Engineer: The target is dihydrolipoamide acyltransferase from Pseudomonadota: MELRIPQSGDAVTEVQLVEWHVADGAEVKEGDVVYSIESEKAVIDIEAPAAGKVKIIEQAGAFLAIGHLVGSVA

The starting nanobody, numbered sequentially along its chain, is: QVQLVESGGGVVQPGRSLRLSCAASGFTVYSSSMGWYRQAPGKQRELVASIRRGSDYTNYADSVKGRFTISRDNSKNTMYLQMNSLKPEDTAVYYCAREALYAGDIDGINEYWGQGTQVTVSS

Structure prediction before any mutation:
């Protein structure tokens, strides 16, 4: 399962990945919060789409376009 | 089941204060990024204040900065919005929201909202 920056608003083209809430390689369950983004002063928590082991590709602090690959759950 | 219930709205005169409450169940307020939004008649819903998951990091819309304060009481699993120096332009339905999205959702949005509470500021 790929982890990609989701669309958070009609005009939003870029967000900041502000924090990972799990370590690289951590086991997660579906619905666990894995990372958060900040867009237009709102912080949005991104939940795991499936159980599995997280692989982190993008680090916290990066400004990233919508749809950018940030990690995976396998 | 995630539920959010807003309360504390009412009709007040300009310059007065109100405190809104957002009682949450089915999740822990401290462990979620949360926000207050408002929608006036004929306007789009807009962010008023936000508080970051697991921290005291907050943001405010420019129109409310210095007048409104977002907070939470973890023992009551409740988020608050303290609204001071209210103006007629603050008149709106106020909603609390849990800011969460599933990473694999094709539509990218699973927002959790309360029913809203009406705030009316008029002389």
């Amino acid at each position: 399962m790929e982890l990609r920056i989701p669309q958070s608003g009609d005009a939003v083209t870029e967000v900041q990945l502000v924090e990972w809430h799990v370590a690289d390689g951590a086991e997660v369950k579906e619905g666990d919060v894995v990372y958060s983004i900040e867009s237009e002063k709102a912080v949005i928590d991104i939940e795991a789409p499936a159980a599995g082991k997280v692989k982190i590709i993008e680090q916290a602090g990066a400004f990233l376009a919508i749809g950018h690959l940030v990690g995976s759950v396998a | 089941q995630v539920q959010l219930v807003e309360s504390g709205g009412g009709v007040v005169q300009p310059g007065r204060s109100l405190r809104l409450s957002c009682a949450a169940s089915g999740f822990t307020v401290y462990s979620s990024s949360m926000g207050w939004y408002r929608q006036a008649p004929g306007k789009q819903r807009e962010l008023v204040a936000s508080i970051r998951r697991g921290s005291d990091y907050t943001n405010y819309a420019d129109s409310v900065k210095g007048r409104f304060t977002i907070s939470r009481d973890n023992s009551k699993n409740t988020m608050y919005l303290q609204m001071n120096s209210l103006k007629p332009e603050d008149t709106a339905v106020y909603y609390c929201a849990r800011e969460a999205l599933y990473a694999g959702d094709i539509d990218g949005i699973n927002e959790y909202w309360g029913q809203g509470t009406q705030v009316t500021v008029s002389s």

Analyst: All structures and outcomes here reflect how a prediction model sees the interface, and none is a lab measurement.

Engineer: What do S33Y, R52V and Y102E do to the binder? S33 hydrogen-bonds to target D45, R52 forms a salt bridge with target E19, and Y102 grazes target E47 and A48.

Analyst: Predicted affinity decreases sharply, and no reliable pose emerges. Crowding at 33 or the missing salt bridge could be responsible. The starting design remains the reference.

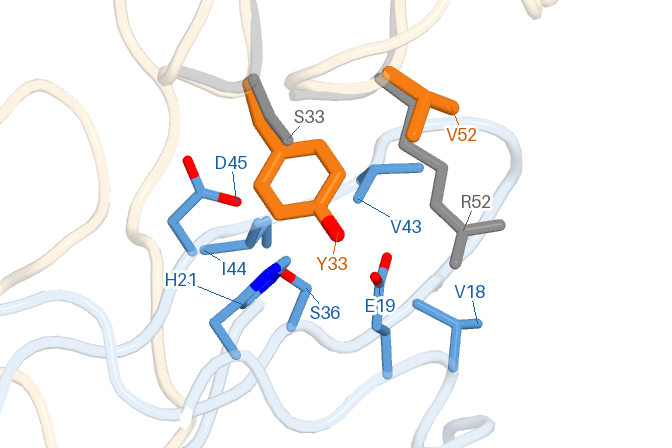
Binder R52V and S33Y on the reference pose near target E19, V43 and D45, with old side chains gray, new ones orange and target residues blue. These views use one predicted model apiece and draw its polar contacts as dashes; the discussion ignores those that don't recur across predictions.

Engineer: What about E111F, at a CDR3 glutamate with no consistent target contact?

Analyst: The modelled interaction gets much stronger, making this the reference. F111 rests against target I44, probably shielding that hydrophobic side chain from water in a way glutamate cannot.

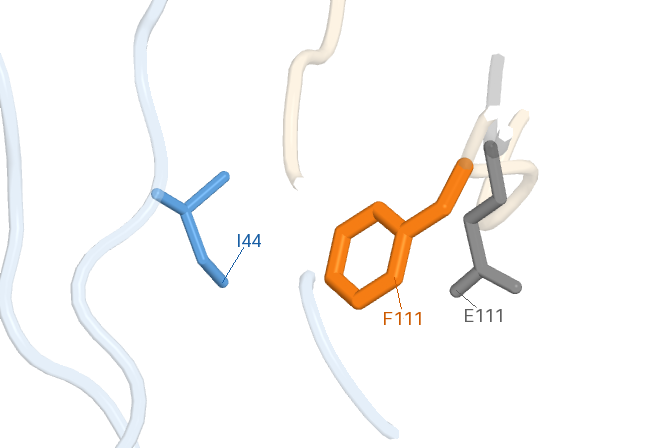
Binder E111F beside target I44.

Engineer: And L101I? The leucine touches target P6, S8 and I44, while its backbone pairs with target D45 and E47.

Analyst: Predicted affinity is essentially unchanged, so the reference keeps leucine. Isoleucine loses the S8 contact but preserves the others, including the backbone bonds, which may matter more than side-chain shape.

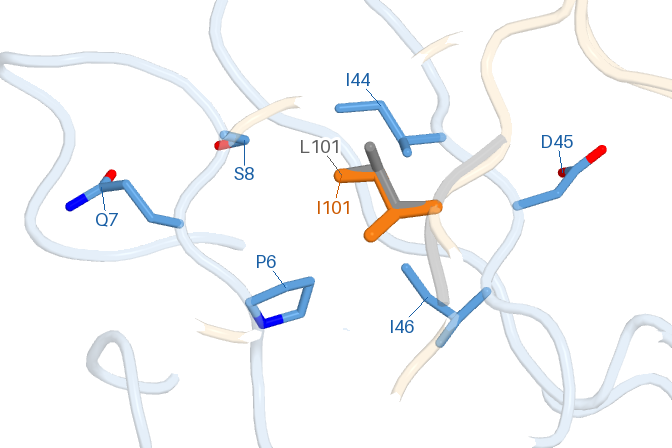
Binder L101I near target P6, S8 and I44.

Engineer: How do R98T, E99S and A100Y fare? R98 makes a salt bridge to target E47, which A100 also touches. E99 contacts target I44 and the D45 backbone.

Analyst: This variant is expected to be a far weaker binder and is dropped. Its placement is uncertain, but losing the charge pair or forcing tyrosine into the paired backbone segment might disrupt CDR3.

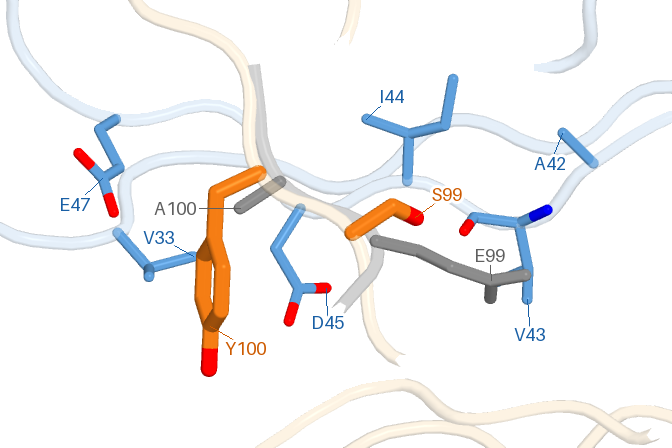
Binder E99S and A100Y near target I44, D45 and E47.

Engineer: Take S33G, S50A and A103R. The serines hydrogen-bond to target D45 and the K41 backbone, respectively. A103 touches target L3 and pairs with the E47 backbone.

Analyst: The modelled interaction gets much weaker, with no dependable pose, and the reference stands. Both serine hydroxyls disappear as a long arginine arrives, so lost hydrogen bonds and crowding are both plausible causes.

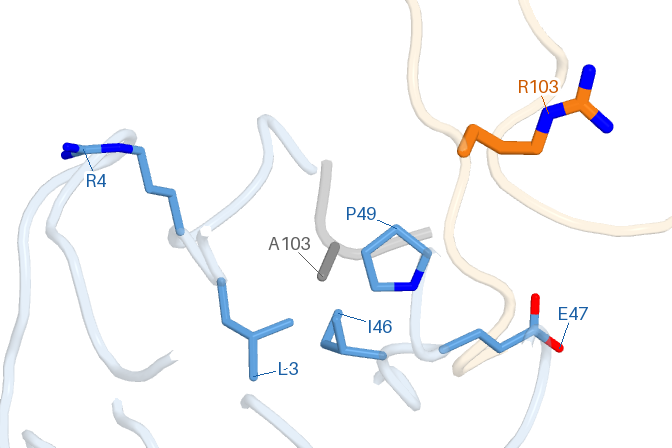
Binder A103R on the reference pose near target L3 and E47.

Engineer: What does L101G do? It removes the side chain lying against target P6, S8 and I44.

Analyst: Predicted affinity increases, and this becomes the reference. Glycine keeps the backbone bonds to target D45 and E47, while binder I109 now meets target P6 and pairs with the Q7 backbone. Removing leucine may give the loop room to settle.

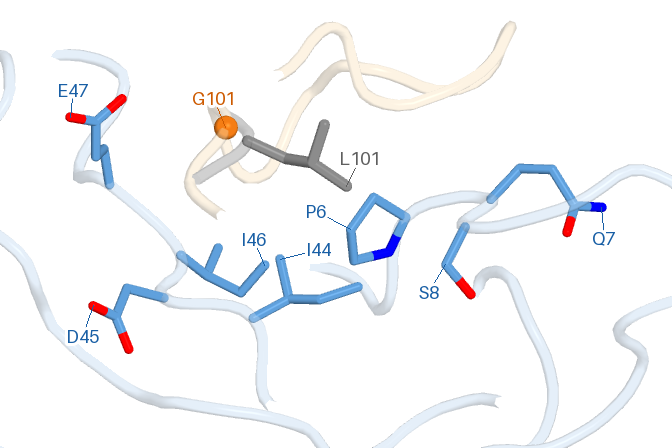
Binder L101G near target P6, Q7, D45 and E47.

Engineer: And S32D, where the CDR1 serine only brushes target D45?

Analyst: There is a large decrease in predicted affinity, so serine stays. The new aspartate sits close to target D45, and the two negative charges probably repel. Binder Y57 also loses its contacts with target E38.

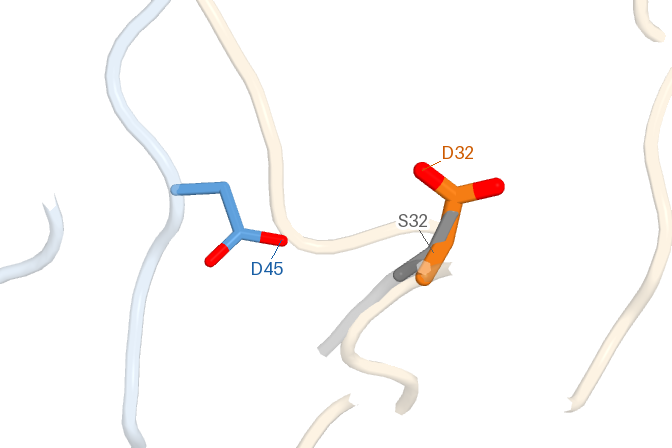
Binder S32D beside target D45.

Engineer: Next door, S33 touches target V43 and hydrogen-bonds to D45 through both backbone and side chain. What happens with S33F?

Analyst: A much weaker binder is expected, and the reference holds. No convincing pose forms. Phenylalanine lacks the hydroxyl and is probably too large to sit so close to the target strand.

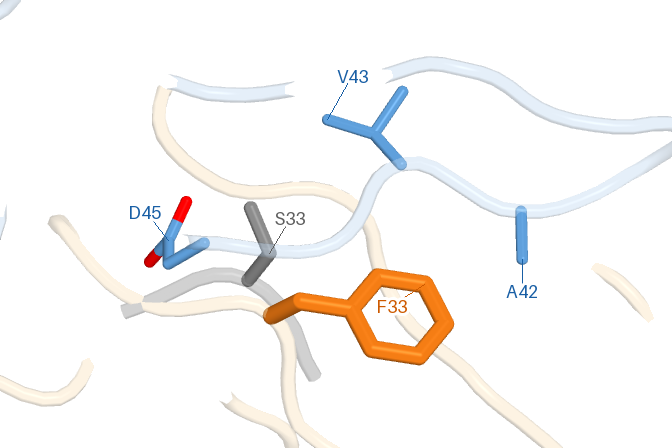
Binder S33F near target A42, V43 and D45.

Engineer: Consider S32R, E99L and I106E. S32 lightly touches target D45, E99 pairs with that residue's backbone, and I106 skims target Q7.

Analyst: The modelled interaction gets stronger, and all three enter the reference. R32 forms a salt bridge with target E47, touches V33 and hydrogen-bonds to the G31 backbone. L99 keeps its backbone bond and adds hydrophobic contact with target I44, while E106 has no lasting partner. The new contacts look complementary, but this variant cannot separate their contributions.

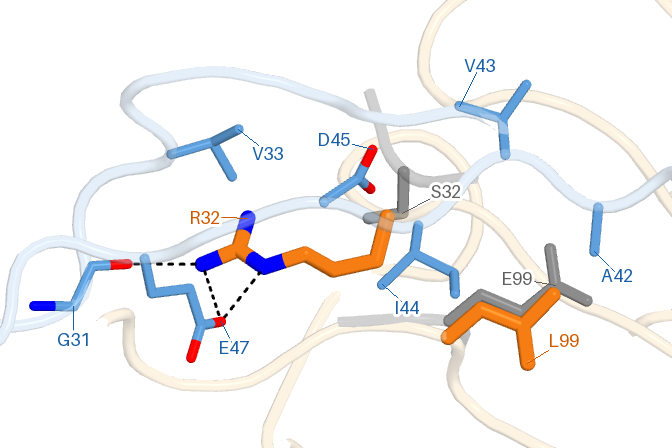
Binder E99L and S32R near target G31, V33, I44 and E47.

Engineer: What about R32A, removing the arginine that reaches target G31, V33 and E47?

Analyst: Predicted affinity stays about level, and the reference retains arginine. Alanine only grazes target D45, but binder Y112 gains a hydrogen bond to target E47, perhaps compensating. The salt bridge from position 32 appears dispensable.

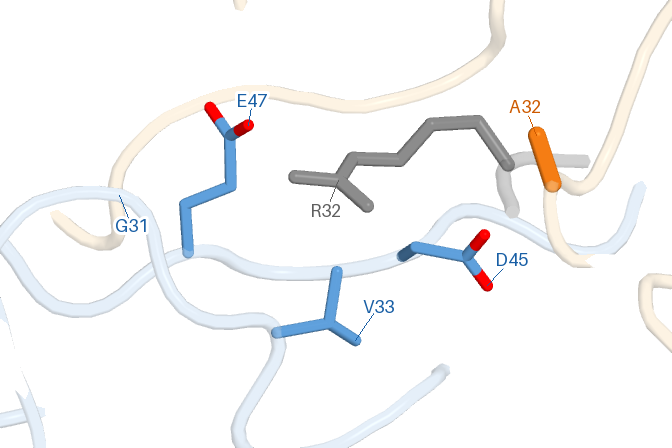
Binder R32A near target G31, V33, D45 and E47.

Engineer: How about S31K, L99M and A103N? S31 brushes target V33 and D45, L99 lies against target I44, and A103 pairs with the backbone of target E47.

Analyst: Predicted affinity decreases greatly, so none is kept. K31 makes little contact, M99 loses target I44, and N103 loses the backbone bond. Binder contacts with target E38 and K41 also go, suggesting that the disturbance spreads beyond CDR3.

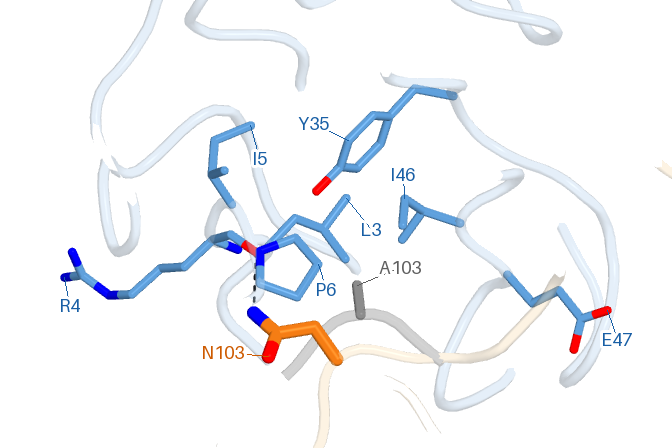
Binder A103N near target L3, I46 and E47.

Engineer: In CDR2, S50 bonds to the backbone of target K41, R52 pairs with target E19, and N59 bonds to target E38 and K41. What do S50R, R52E and N59M do?

Analyst: The modelled interaction becomes far weaker, without a trustworthy pose, and the reference is unchanged. Glutamate at 52 may repel target E19, while the other mutations replace short hydrogen-bonding side chains with longer ones.

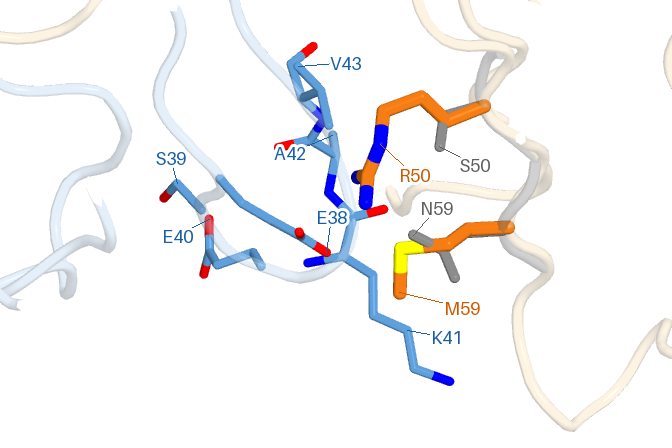
Binder S50R and N59M on the reference pose near target E38, K41 and A42.

Engineer: And L99F alone? The leucine contacts target I44 and pairs with the D45 backbone.

Analyst: This is expected to be a much weaker binder, so leucine stays. Phenylalanine keeps those contacts and adds target A42, yet binder A103 loses its backbone bond to target E47. The larger ring may push CDR3 out of alignment.

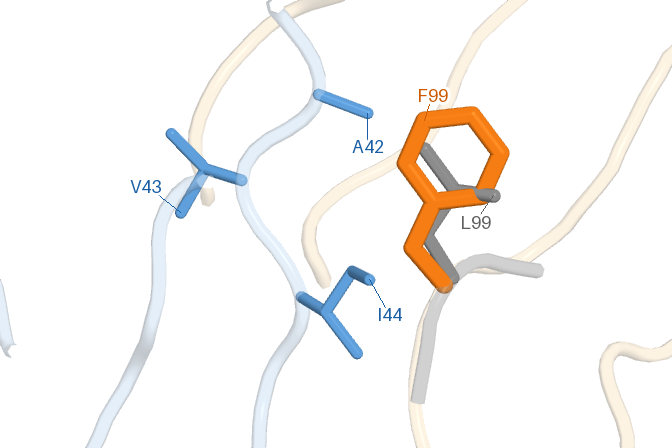
Binder L99F near target A42, V43 and I44.

Engineer: What follows from R32N, R52S and A103L? The arginines form salt bridges with target E47 and E19, respectively, and A103 bonds to the E47 backbone.

Analyst: Predicted affinity decreases steeply, and the variant is set aside. N32 grazes target D45, S52 retains target V43, and L103 meets target P6. Both salt bridges and the backbone bond vanish. Since R32A is tolerated, the mutations at 52 and 103 are the likelier causes.

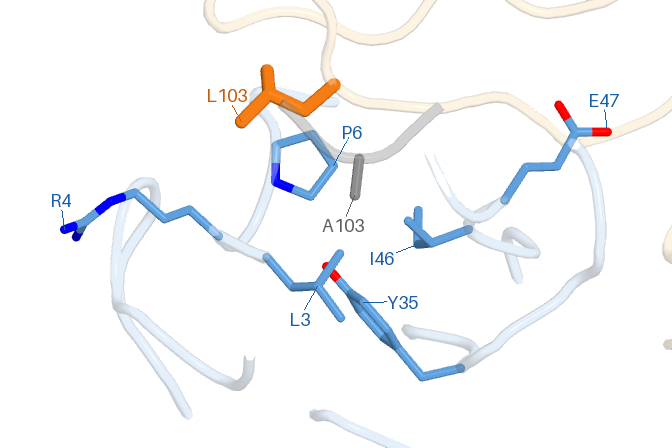
Binder A103L near target L3, P6 and E47.

Engineer: What about F111R, replacing the ring that rests on target I44?

Analyst: The modelled interaction gets much weaker, so phenylalanine remains. Arginine makes only glancing contact with target S8 and I44. Both glutamate and arginine fare poorly here, which suggests a need for hydrophobic cover.

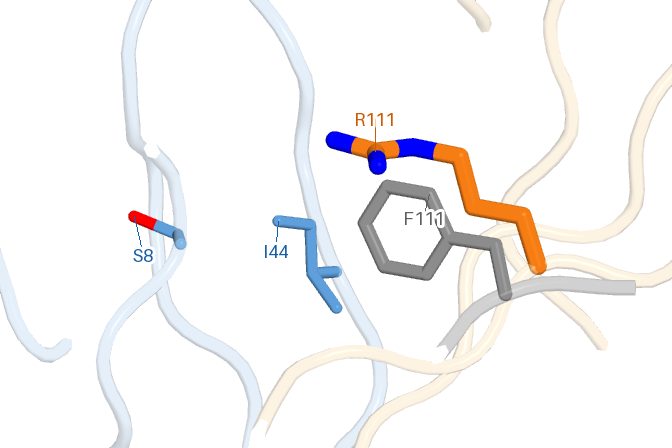
Binder F111R near target S8 and I44.

Engineer: Take R98W, G101D and Y102W. R98 pairs with target E47, G101 bonds to the backbone of target D45 and E47, and Y102 lies against target E30, E47, A48 and P49.

Analyst: A far weaker binder is expected, with no settled pose, so the reference carries on. Removing a positive charge and adding a negative one probably suits this acidic strand poorly, and the tryptophans may also crowd it.

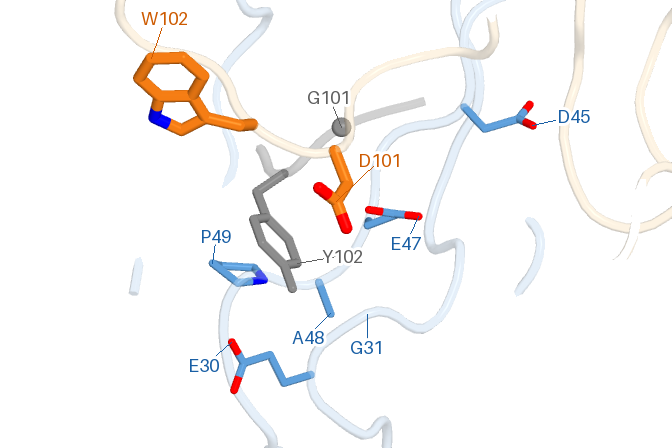
Binder Y102W and G101D on the reference pose near target E30, D45, E47 and P49.

Engineer: And S33Y by itself, at the serine that hydrogen-bonds to target D45?

Analyst: Predicted affinity decreases sharply, and serine is retained. As with phenylalanine, no reliable pose appears. Tyrosine has a hydroxyl, but at the far end of a bulky ring it probably cannot reproduce serine's bond.

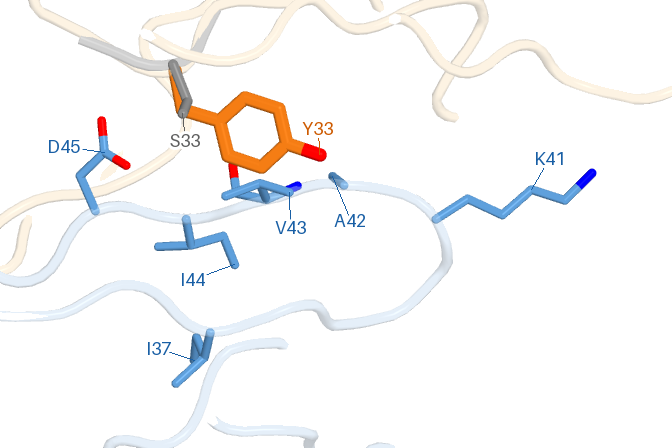
Binder S33Y on the reference pose near target V43, I44 and D45.

Engineer: How do S50Y, R52M and I109N fare? S50 contacts target K41 and A42, R52 engages target E19 and V43, and I109 meets target P6 and Q7.

Analyst: The modelled interaction gets far weaker, and the variant is not kept. With its pose uncertain, crowding at 50, the missing charge at 52 and lost hydrophobic contact at 109 all remain possible explanations.

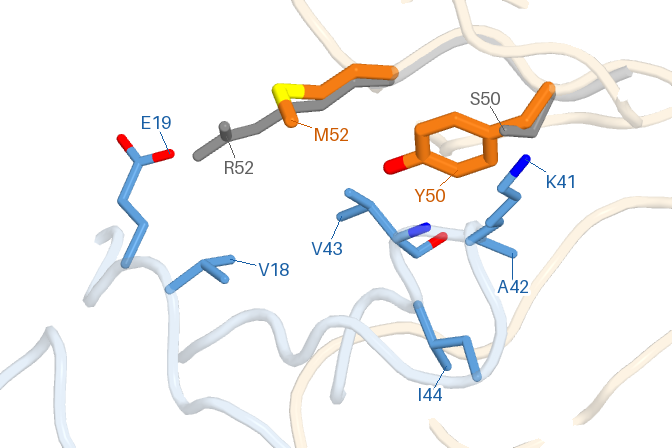
Binder R52M and S50Y on the reference pose near target E19, K41, A42 and V43.

Engineer: Which design is best overall?

Analyst: The reference carrying S32R, E99L, L101G, I106E and F111 in place of E111 is expected to be a much stronger binder than the start: QVQLVESGGGVVQPGRSLRLSCAASGFTVYSRSMGWYRQAPGKQRELVASIRRGSDYTNYADSVKGRFTISRDNSKNTMYLQMNSLKPEDTAVYYCARLAGYAGDEDGINFYWGQGTQVTVSS

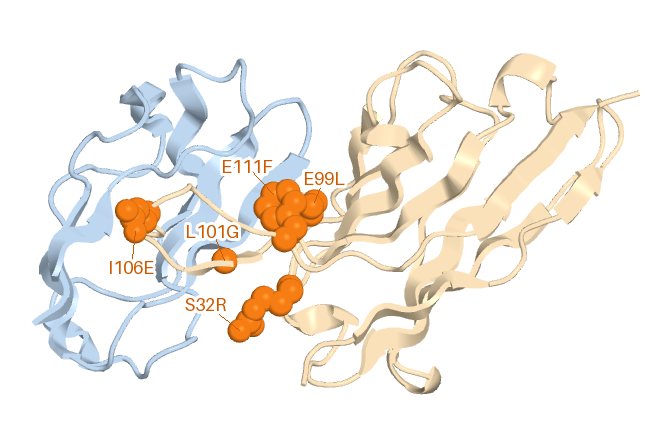
The final complex, with the target pale blue, the binder pale orange and side chains that differ from the start as orange spheres.

Engineer: What does this target want from a binder?

Analyst: The predictions favor a CDR3 whose backbone at 99, 101 and 103 pairs with target D45 and E47, with glycine at 101 and alanine retained at 103. They favor hydrophobic cover for target I44, from phenylalanine at 111 and leucine at 99, and a small serine at 33 bonding to target D45.

Around that core, binder R52, R53 and R98 meet target E19, D45 and E47, while binder S50, N59 and D62 hold target K41, although no variant isolates these positions. The predictions argue against aromatic rings at binder position 33, aspartate at 32, phenylalanine at 99 and a charged side chain at 111.